Sequence changes in an antibody Fv against an archaeal TrmB domain

The target is an archaeal transcription regulator TrmB N-terminal domain-containing protein.

Target sequence: MLEAKSIICAHDHSIDFVMQCLLGIREMESDLYFALLEKPGTPNELSDRIEKSRSLIQRALQNLVAFGLAYRKPVRRARGRAYEYAAVSKDDAKKIMRKALKKWTDNIEKAIEEW

Starting Fv: VH: QVQLQESGPGLVAPSQSLSITCTVSGFSMEDYFINWVRQPPGKGLEWLGMILWEEDADYNSALKSRLSISKDNSKSQVFLKMNSLHTDDTARYYCARDLESYLDYWGQGTTVTVSS VL: DIVLTQSPASLSASVGETVTITCRASGNIDGDLAWYQQKQGKSPQLLVYYADILYDGVPSRFSGSGSGTQYSLKINSLQPDDFGSYYCQHDDEGLTFGGGTKLEIK

Computed backbone of the complex, before any changes:
Amino acid sequence: MLEAKSIICAHDHSIDFVMQCLLGIREMESDLYFALLEKPGTPNELSDRIEKSRSLIQRALQNLVAFGLAYRKPVRRARGRAYEYAAVSKDDAKKIMRKALKKWTDNIEKAIEEW
Amino acid sequence: QVQLQESGPGLVAPSQSLSITCTVSGFSMEDYFINWVRQPPGKGLEWLGMILWEEDADYNSALKSRLSISKDNSKSQVFLKMNSLHTDDTARYYCARDLESYLDYWGQGTTVTVSS
Amino acid sequence: DIVLTQSPASLSASVGETVTITCRASGNIDGDLAWYQQKQGKSPQLLVYYADILYDGVPSRFSGSGSGTQYSLKINSLQPDDFGSYYCQHDDEGLTFGGGTKLEIK
């Protein structure tokens, strides 16, 4: 799967596809990142906006936060408690992607060198 | 080191009011909701309410007329007040930190006995 | 309003056994369910959230599963320290807890 993703990354130059391959995230997660970059939202608001179940949105948001691509803050909404998510800037996302690329290439180069 | 600690009166007479203070450390109350939960002796857990910002709280609808939750971010404290106490309000009272509807850190709890 | 029904109310098991505790919701909760452990005389502690996500620091012998109205907490290779009560929890405009399951070690 990872090797296939690496080949796929070289095949498609769109930033969303490159992000998916490089970070190992799914299409929904990259789509969610760009939706958040355009407008922050709570999981309920994003579920309506993306037209996906709240559980899928919740899992994708957790992954984005874990990768450092999104952050959250508490907000007031009609249902009471909620967290509003926002995307990190494009520049910060680029830094994360470049770090991942460097780590992968460094590990691969080391393995080749030590053969 | 996230910590929450409740401090309350211990023994209270029926019809009087209960006041409990939750003191937090290791995190900012601007970043997390704080919930109150109680547990009568030998029984299960009952949610009382939660607070978002100073003087902006949600309550268990069955208890709402008797509850008031407030906080002071500068003191890192959350306050629970319950009026018109009954013996059924005897319980261990907890405050707990909330993220996305789950309670990841709890205080030790404080026992309040409403005698009669 | 959603009601959570836990079963069994209590159970006894030996160290090393595998046990499963269930939580049934009165309506579809779409995986929005947490599990807590409460040892005797202690505060509850989060084990699992969103039905199957293990909280950081919880041993991997704990696992959650389920969908719709039926959910389970499984404890593999039971340890002496696992004795206590277990609660499921859902949020429907306020937190709702199950009645609890008491786990006793033989």

All structures here are modelled, and every statement about binding is a prediction drawn from them rather than a measurement. Numbering is sequential along each chain; residues marked VH or VL are the antibody's, and the rest are the target's.

1. The first mutant changes VH leucine 99 to alanine, VH tyrosine 102 to arginine, VL glycine 31 to aspartate and VL tyrosine 50 to phenylalanine. VH Leu99 lies against Arg72 and Tyr83, VL Tyr50 meets Gln58, and the others lack stable contacts. These changes are expected to strengthen the complex, and the mutant becomes the parent sequence. VL Asp31 pairs with Arg59, VL Phe50 extends to Gln62, VH Arg102 hydrogen-bonds Gln62, and the VH Ala99 backbone bonds to Arg72. VH Glu100 also gains a salt bridge to Arg72, so better charge pairing may contribute.

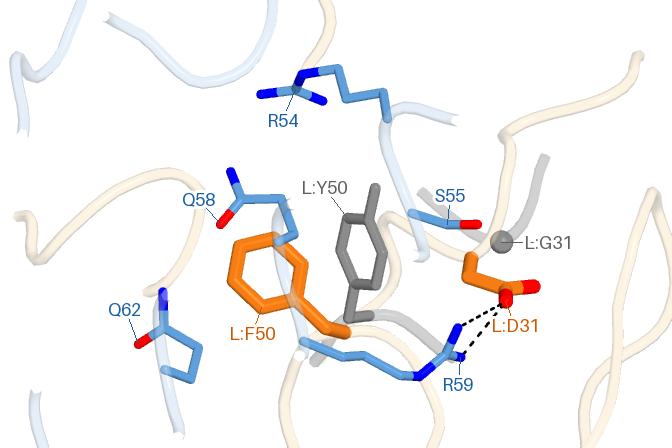
VL tyrosine 50 to phenylalanine and glycine 31 to aspartate near Arg54, Ser55, Gln58, Arg59 and Gln62, with old side chains gray, new ones orange and target residues blue. Here and below, any dashes link polar atoms that lie close in one sampled model; some don't hold up in repeat predictions, and the text doesn't count them.

2. This mutant changes VH glutamate 30 to glutamine, VH aspartate 31 to glutamate and VL alanine 51 to aspartate. The VH pair grazes Pro74, and VL Ala51 grazes Arg59. Here, predicted binding gets worse. The VH contacts stay marginal and VL Asp51 finds no partner, which leaves the loss largely unexplained.

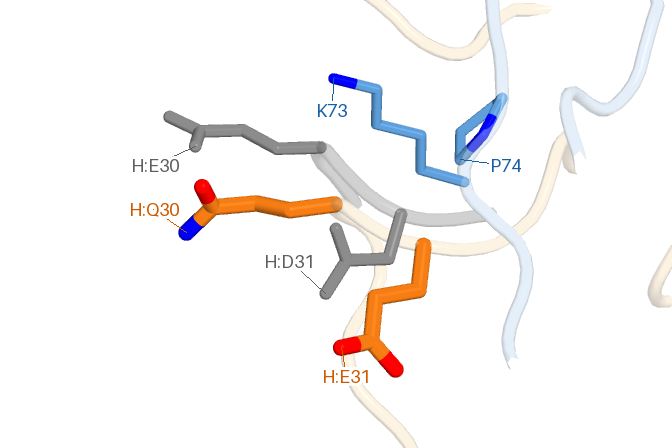
VH aspartate 31 to glutamate and glutamate 30 to glutamine, with Lys73 and Pro74.

3. Next come VH phenylalanine 33 to serine, VL phenylalanine 50 to isoleucine, VL aspartate 91 to glycine and VL glutamate 93 to leucine. VH Phe33 rests on Pro74, Arg81 and Tyr83, VL Phe50 covers Gln58 and Gln62, and the acids pair with Arg81 and Arg79, respectively. The predicted outcome is a large loss of affinity. No reliable binding geometry emerges, plausibly because two rings and two salt bridges disappear together.

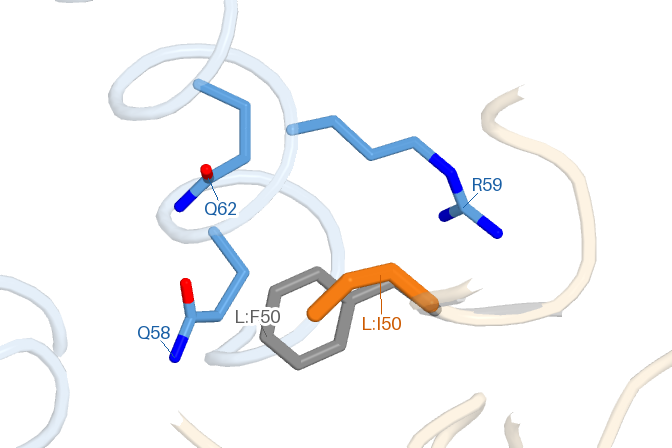
VL phenylalanine 50 to isoleucine, overlaid on the parent pose beside Gln58, Arg59 and Gln62.

4. In VL, glutamate 93 changes to proline, glycine 94 to tyrosine and leucine 95 to phenylalanine. Only the glutamate is firmly engaged, pairing with Arg79. Owing to these changes, the modelled complex strengthens, and this becomes the parent sequence. VL Pro93 and VL Tyr94 lie against Arg79, the tyrosine also covers Gly80, and VH Asp58 gains bonds to Arg76 and Gly80. A closer fit to this loop appears to outweigh the lost salt bridge.

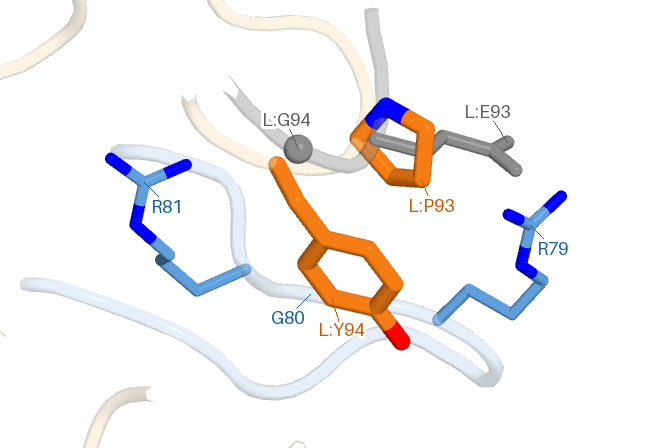
VL glutamate 93 to proline and glycine 94 to tyrosine, with Arg79, Gly80 and Arg81.

5. VH glutamate 54, which has no lasting target contact, changes to aspartate. This is expected to weaken the complex greatly. The aspartate is equally unengaged, yet bonds from VH Asp58 to Gly80 and VL Asp30 to Arg54 disappear. Any effect is presumably indirect.

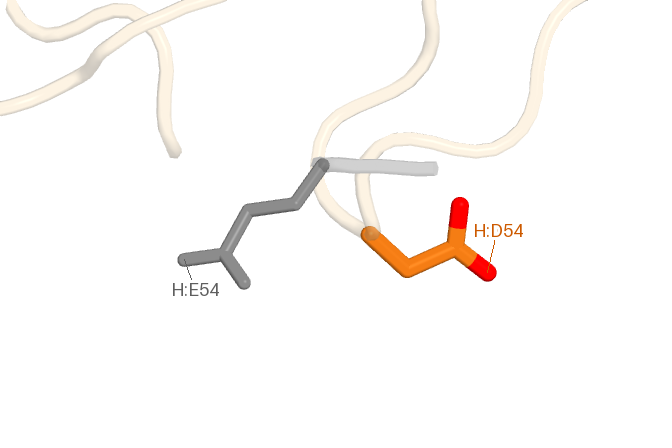
VH glutamate 54 to aspartate, with the parent overlaid on the new pose and no target residue within drawing range.

6. This mutant combines VH alanine 99 to histidine, VL phenylalanine 50 to serine, VL tyrosine 94 to tryptophan and VL phenylalanine 95 to leucine. In order, these touch Arg72, the Gln58–Gln62 stretch, Arg79 with Gly80, and faintly Arg81. With these changes, predicted binding gets much worse. The antibody cannot be placed with confidence; crowding near Arg72 and lost packing on the glutamines are possible causes.

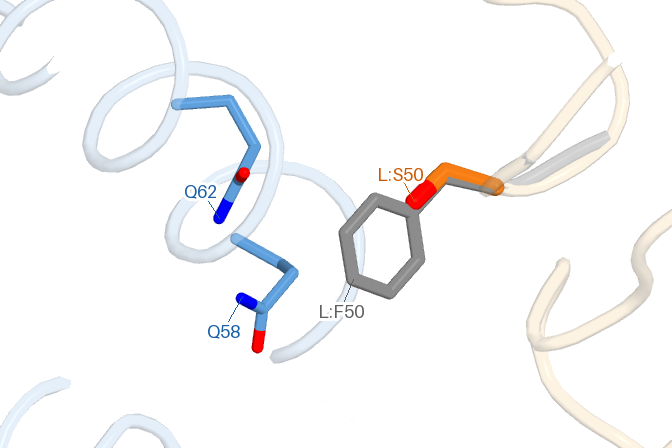
VL phenylalanine 50 to serine, overlaid on the parent pose beside Gln58 and Gln62.

7. The changes are VH aspartate 31 to serine, VH methionine 50 to glutamine, VL aspartate 52 to serine and VL proline 93 to leucine. The originals respectively brush Pro74, rest on Arg81, pair with Arg59 and meet Arg79. The prediction is a loss of affinity. VH Gln50 adds a hydrogen bond to Arg81, but VL Ser52 offers Arg59 only a neutral hydrogen bond, probably a poor substitute for a salt bridge.

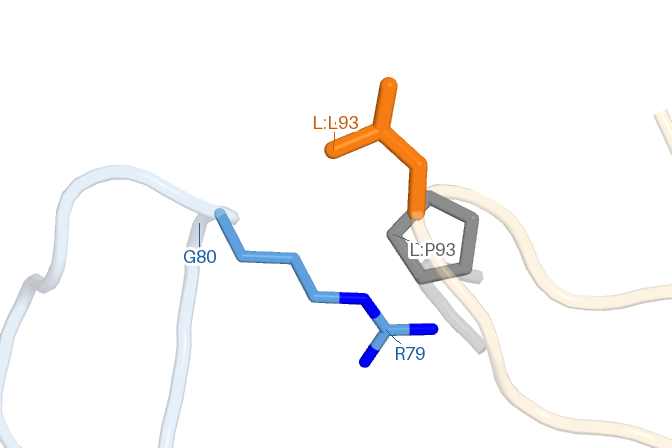
VL proline 93 to leucine, with Arg79 and Gly80.

8. Here VH phenylalanine 33 changes to tyrosine, VH aspartate 58 to asparagine and VL aspartate 31 to asparagine. The ring contacts Pro74 and Arg81, and the acids pair with Arg76 and Arg59, respectively. As a result, the modelled complex weakens sharply. VH Tyr33 adds hydrogen bonds to the Val75 and Ala82 backbone, but both salt bridges vanish, suggesting that charge matters more than shape at those sites.

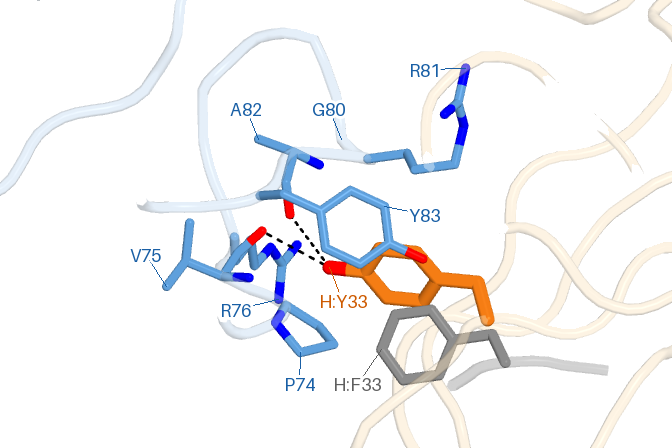
VH phenylalanine 33 to tyrosine, with Pro74 to Arg76 and Gly80 to Tyr83.

9. This mutant changes VH methionine 50 to tyrosine, VH leucine 52 to tryptophan, VH alanine 99 to tyrosine and VL isoleucine 29 to glutamine. These contact Arg81, Arg76, Arg72 and, lightly, Arg54, in that order. The set is expected to weaken the complex severely. No dependable model results, perhaps because three larger rings overfill the interface.

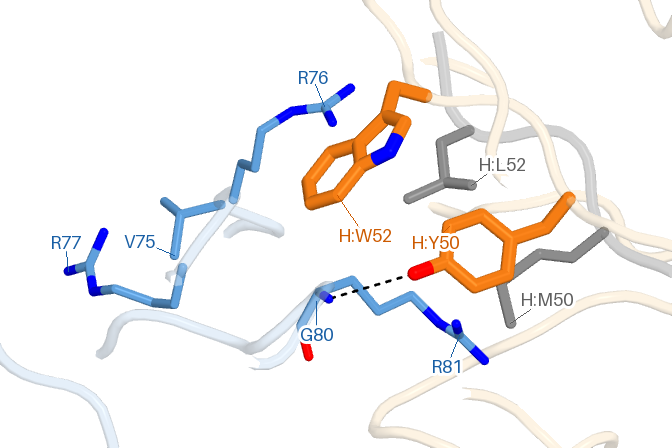
VH leucine 52 to tryptophan and methionine 50 to tyrosine, with Val75 to Arg77, Gly80 and Arg81.

10. VH glutamate 100 changes to aspartate, VH arginine 102 to tyrosine and VL phenylalanine 95 to isoleucine. VH Glu100 engages Gln58, Arg72, Tyr83 and Tyr85, VH Arg102 bonds to Gln62, and VL Phe95 skims Arg81. For this combination, predicted binding gets far worse. VH Tyr102 keeps the Gln62 bond, but VH Asp100 turns to Arg54 and retains only Tyr83 of its former partners. The shorter acid may be unable to span the same network.

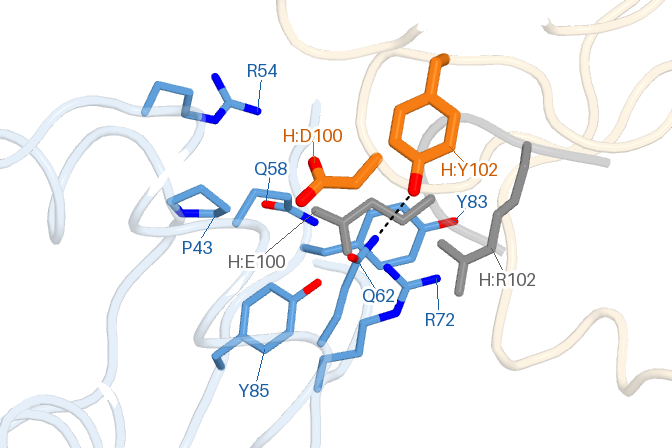
VH glutamate 100 to aspartate and arginine 102 to tyrosine, with Arg54, Gln58, Gln62, Arg72, Tyr83 and Tyr85.

11. VH tryptophan 53, which lies against Pro74, changes to proline. The predicted outcome is a gain of affinity, and the mutant becomes the parent sequence. The proline meets Val75, while VH Phe33 gains packing on Ala82 and Tyr83 and a backbone hydrogen bond to Tyr83. Although a few contacts lapse elsewhere, the compact residue seems to let VH settle closer against these strands.

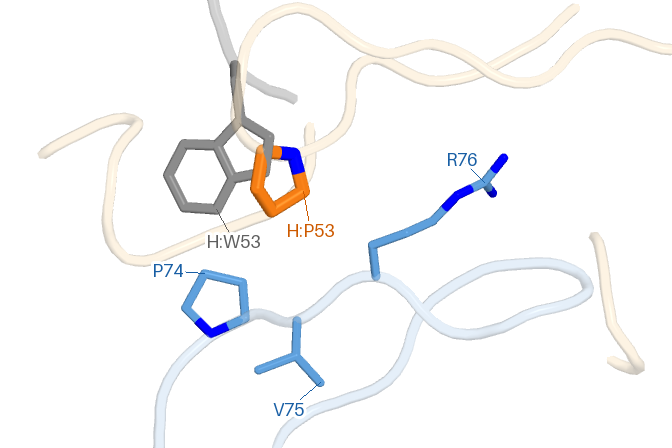
VH tryptophan 53 to proline, with Pro74, Val75 and Arg76.

12. The changes are VH aspartate 58 to glutamine, VH alanine 99 to aspartate and VL phenylalanine 95 to tryptophan. The originals pair with Arg76, bond through the backbone to Arg72 and skim Arg81, respectively. Owing to the three together, the modelled complex weakens greatly. VL Trp95 packs against Arg81, but the VH Asp58 bridge is gone and VH Asp99 takes Arg72 from VH Glu100. The new acid thus appears merely to replace an existing pairing.

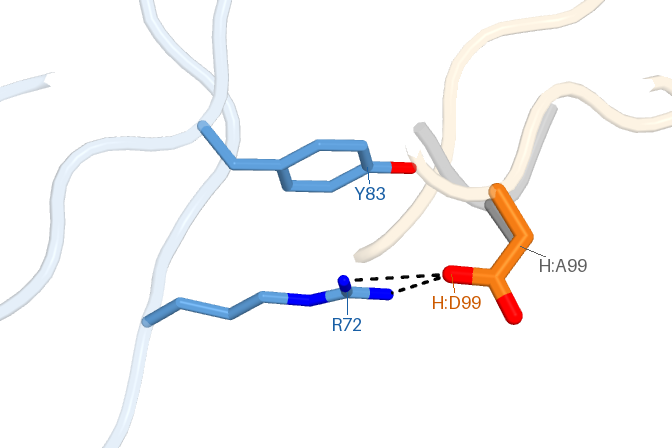
VH alanine 99 to aspartate, with Arg72 and Tyr83.

13. This mutant carries VH alanine 99 to glutamate, VL aspartate 30 to serine, VL aspartate 52 to tyrosine and VL tyrosine 94 to serine. In order, these hold Arg72, Arg54 with Ser55, Arg59 and Gly80. The changes are expected to weaken the complex substantially. VH Glu99 pairs with Arg72, but all three VL positions disengage, which probably costs more.

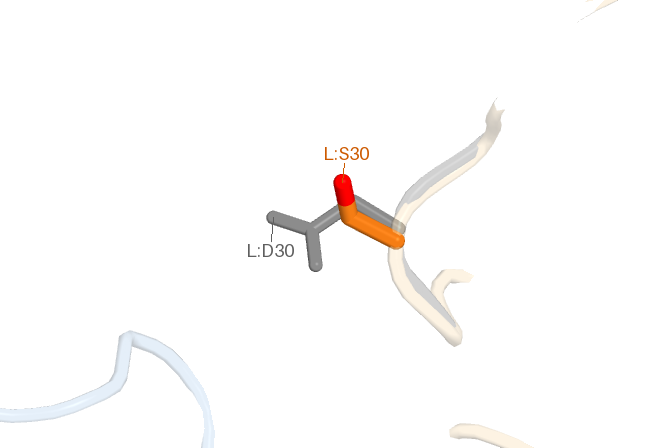
VL aspartate 30 to serine, with the parent overlaid on the new pose and no target residue near enough to draw.

14. VH alanine 99, VH glutamate 100 and VL tyrosine 94 each change to aspartate, and VL phenylalanine 95 to isoleucine. Both VH residues contact Arg72, the glutamate also reaching Gln62, Tyr83 and Tyr85; the VL pair borders Gly80 and Arg81. Here, predicted binding gets much worse. Both VH aspartates pair with Arg72, but VH Asp100 misses Gln62 and VL Asp94 leaves Gly80. Extra charge seemingly cannot replace reach and packing.

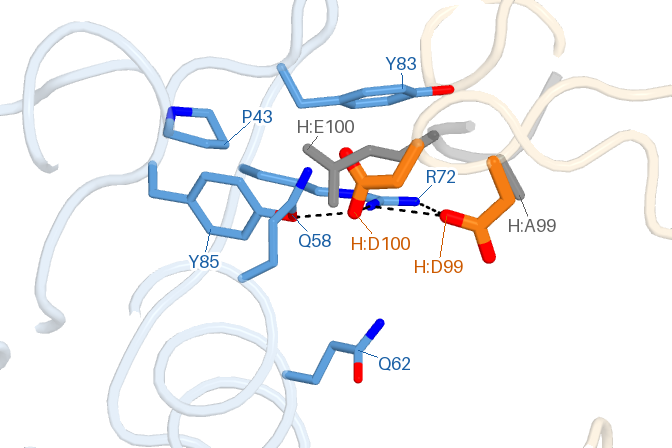
VH glutamate 100 and alanine 99 to aspartate, with Gln62, Arg72, Tyr83 and Tyr85.

15. Next come VH aspartate 31 to glutamate, VH aspartate 56 to asparagine, VH glutamate 100 to glutamine and VL phenylalanine 95 to isoleucine. VH Asp56 pairs with Arg76 and VH Glu100 with Arg72; the others are peripheral. A large loss of affinity is predicted. Both salt bridges disappear and VH Gln100 keeps only Tyr83, again suggesting that amides cannot stand in for these acids.

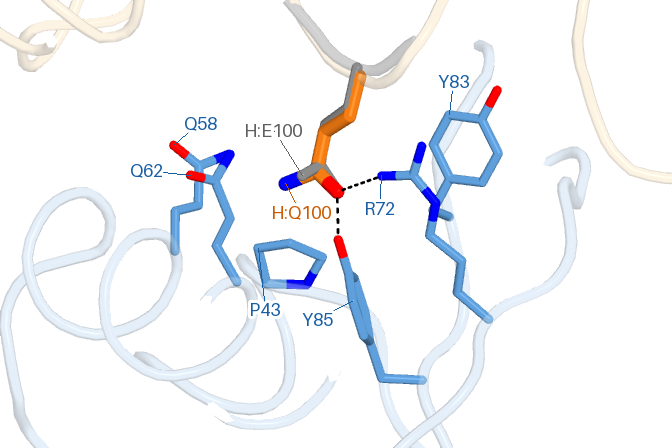
VH glutamate 100 to glutamine, with Gln62, Arg72, Tyr83 and Tyr85.

16. This mutant changes VH tyrosine 32 to alanine, VH aspartate 98 to serine and VL aspartate 52 to tyrosine. VH Tyr32 brushes Arg72, Pro74 and Tyr83, while the acids pair with Arg81 and Arg59, respectively. In consequence, the modelled complex weakens sharply. VH Ser98 preserves a backbone bond to Tyr83, but both bridges are lost, a likely contributor.

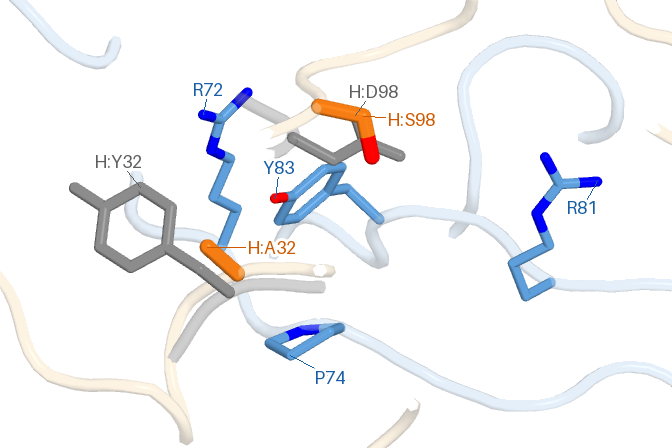
VH aspartate 98 to serine and tyrosine 32 to alanine, with Arg72, Pro74, Arg81 and Tyr83.

17. The changes are VH tyrosine 32 to histidine, VH aspartate 58 to glutamate, VH serine 101 to asparagine and VL tyrosine 94 to serine. VH Asp58 pairs with Arg76 and VL Tyr94 covers Gly80; the others make glancing contacts. These are expected to weaken the complex greatly. VH Glu58 switches to Arg81 and VL Ser94 gives up Gly80, so side-chain length may matter alongside charge.

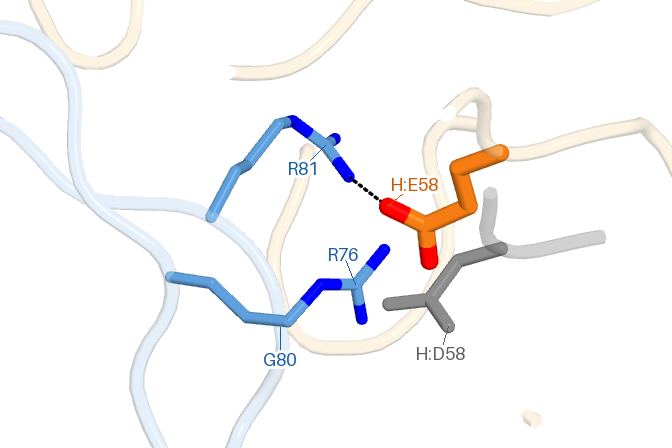
VH aspartate 58 to glutamate, with Arg76, Gly80 and Arg81.

18. VH tyrosine 32, in light contact with Arg72, Pro74 and Tyr83, changes to leucine. With this change, predicted binding gets far worse. The leucine packs against Tyr83, yet VL Ile29 and VL Asp30 lose their bonds to Arg54. The local contacts do not explain this; the tyrosine may help orient the Fv.

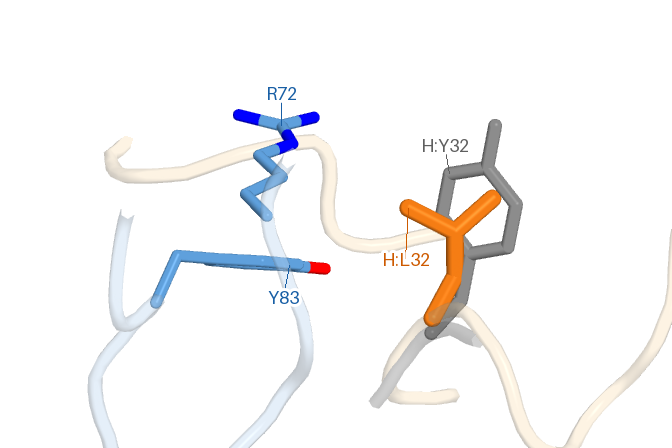
VH tyrosine 32 to leucine, with Arg72 and Tyr83.

The best design overall carries the changes of mutants 1, 4 and 11. Its interface is modelled with confidence, and it is predicted to bind far better than the starting Fv.

Final Fv: VH: QVQLQESGPGLVAPSQSLSITCTVSGFSMEDYFINWVRQPPGKGLEWLGMILPEEDADYNSALKSRLSISKDNSKSQVFLKMNSLHTDDTARYYCARDAESRLDYWGQGTTVTVSS VL: DIVLTQSPASLSASVGETVTITCRASGNIDDDLAWYQQKQGKSPQLLVYFADILYDGVPSRFSGSGSGTQYSLKINSLQPDDFGSYYCQHDDPYFTFGGGTKLEIK

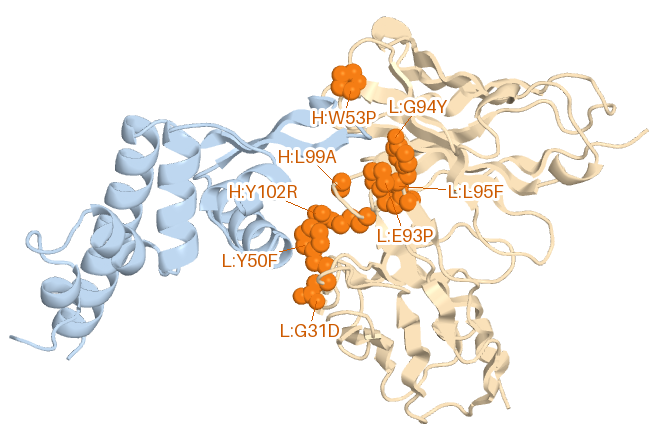
The whole final complex, with the target pale blue, the antibody pale orange and side chains that differ from the start as orange spheres.

The predictions favor well-placed acids against this arginine-rich surface: VL Asp30 for Arg54, VL Asp31 and VL Asp52 for Arg59, VH Asp56 and VH Asp58 for Arg76, VH Asp98 and VL Asp91 for Arg81, and the longer VH Glu100 for Arg72 and Tyr85. They also favor rings for packing, with VH Phe33 against Pro74 and Arg81 to Tyr83, VL Phe50 on the glutamines, and VL Pro93 and VL Tyr94 along the Arg79 to Arg81 stretch. Compact residues appear to suit VH 53 and VH 99.

The predictions disfavor neutralizing or resizing the paired acids, adding bulk at VH 50, 52 and 99 together, and replacing VH Tyr32 or shortening VH Glu54, despite their sparse contacts. Only VH 32, 53 and 54 are changed in isolation, so the other preferences remain inferences from combined changes.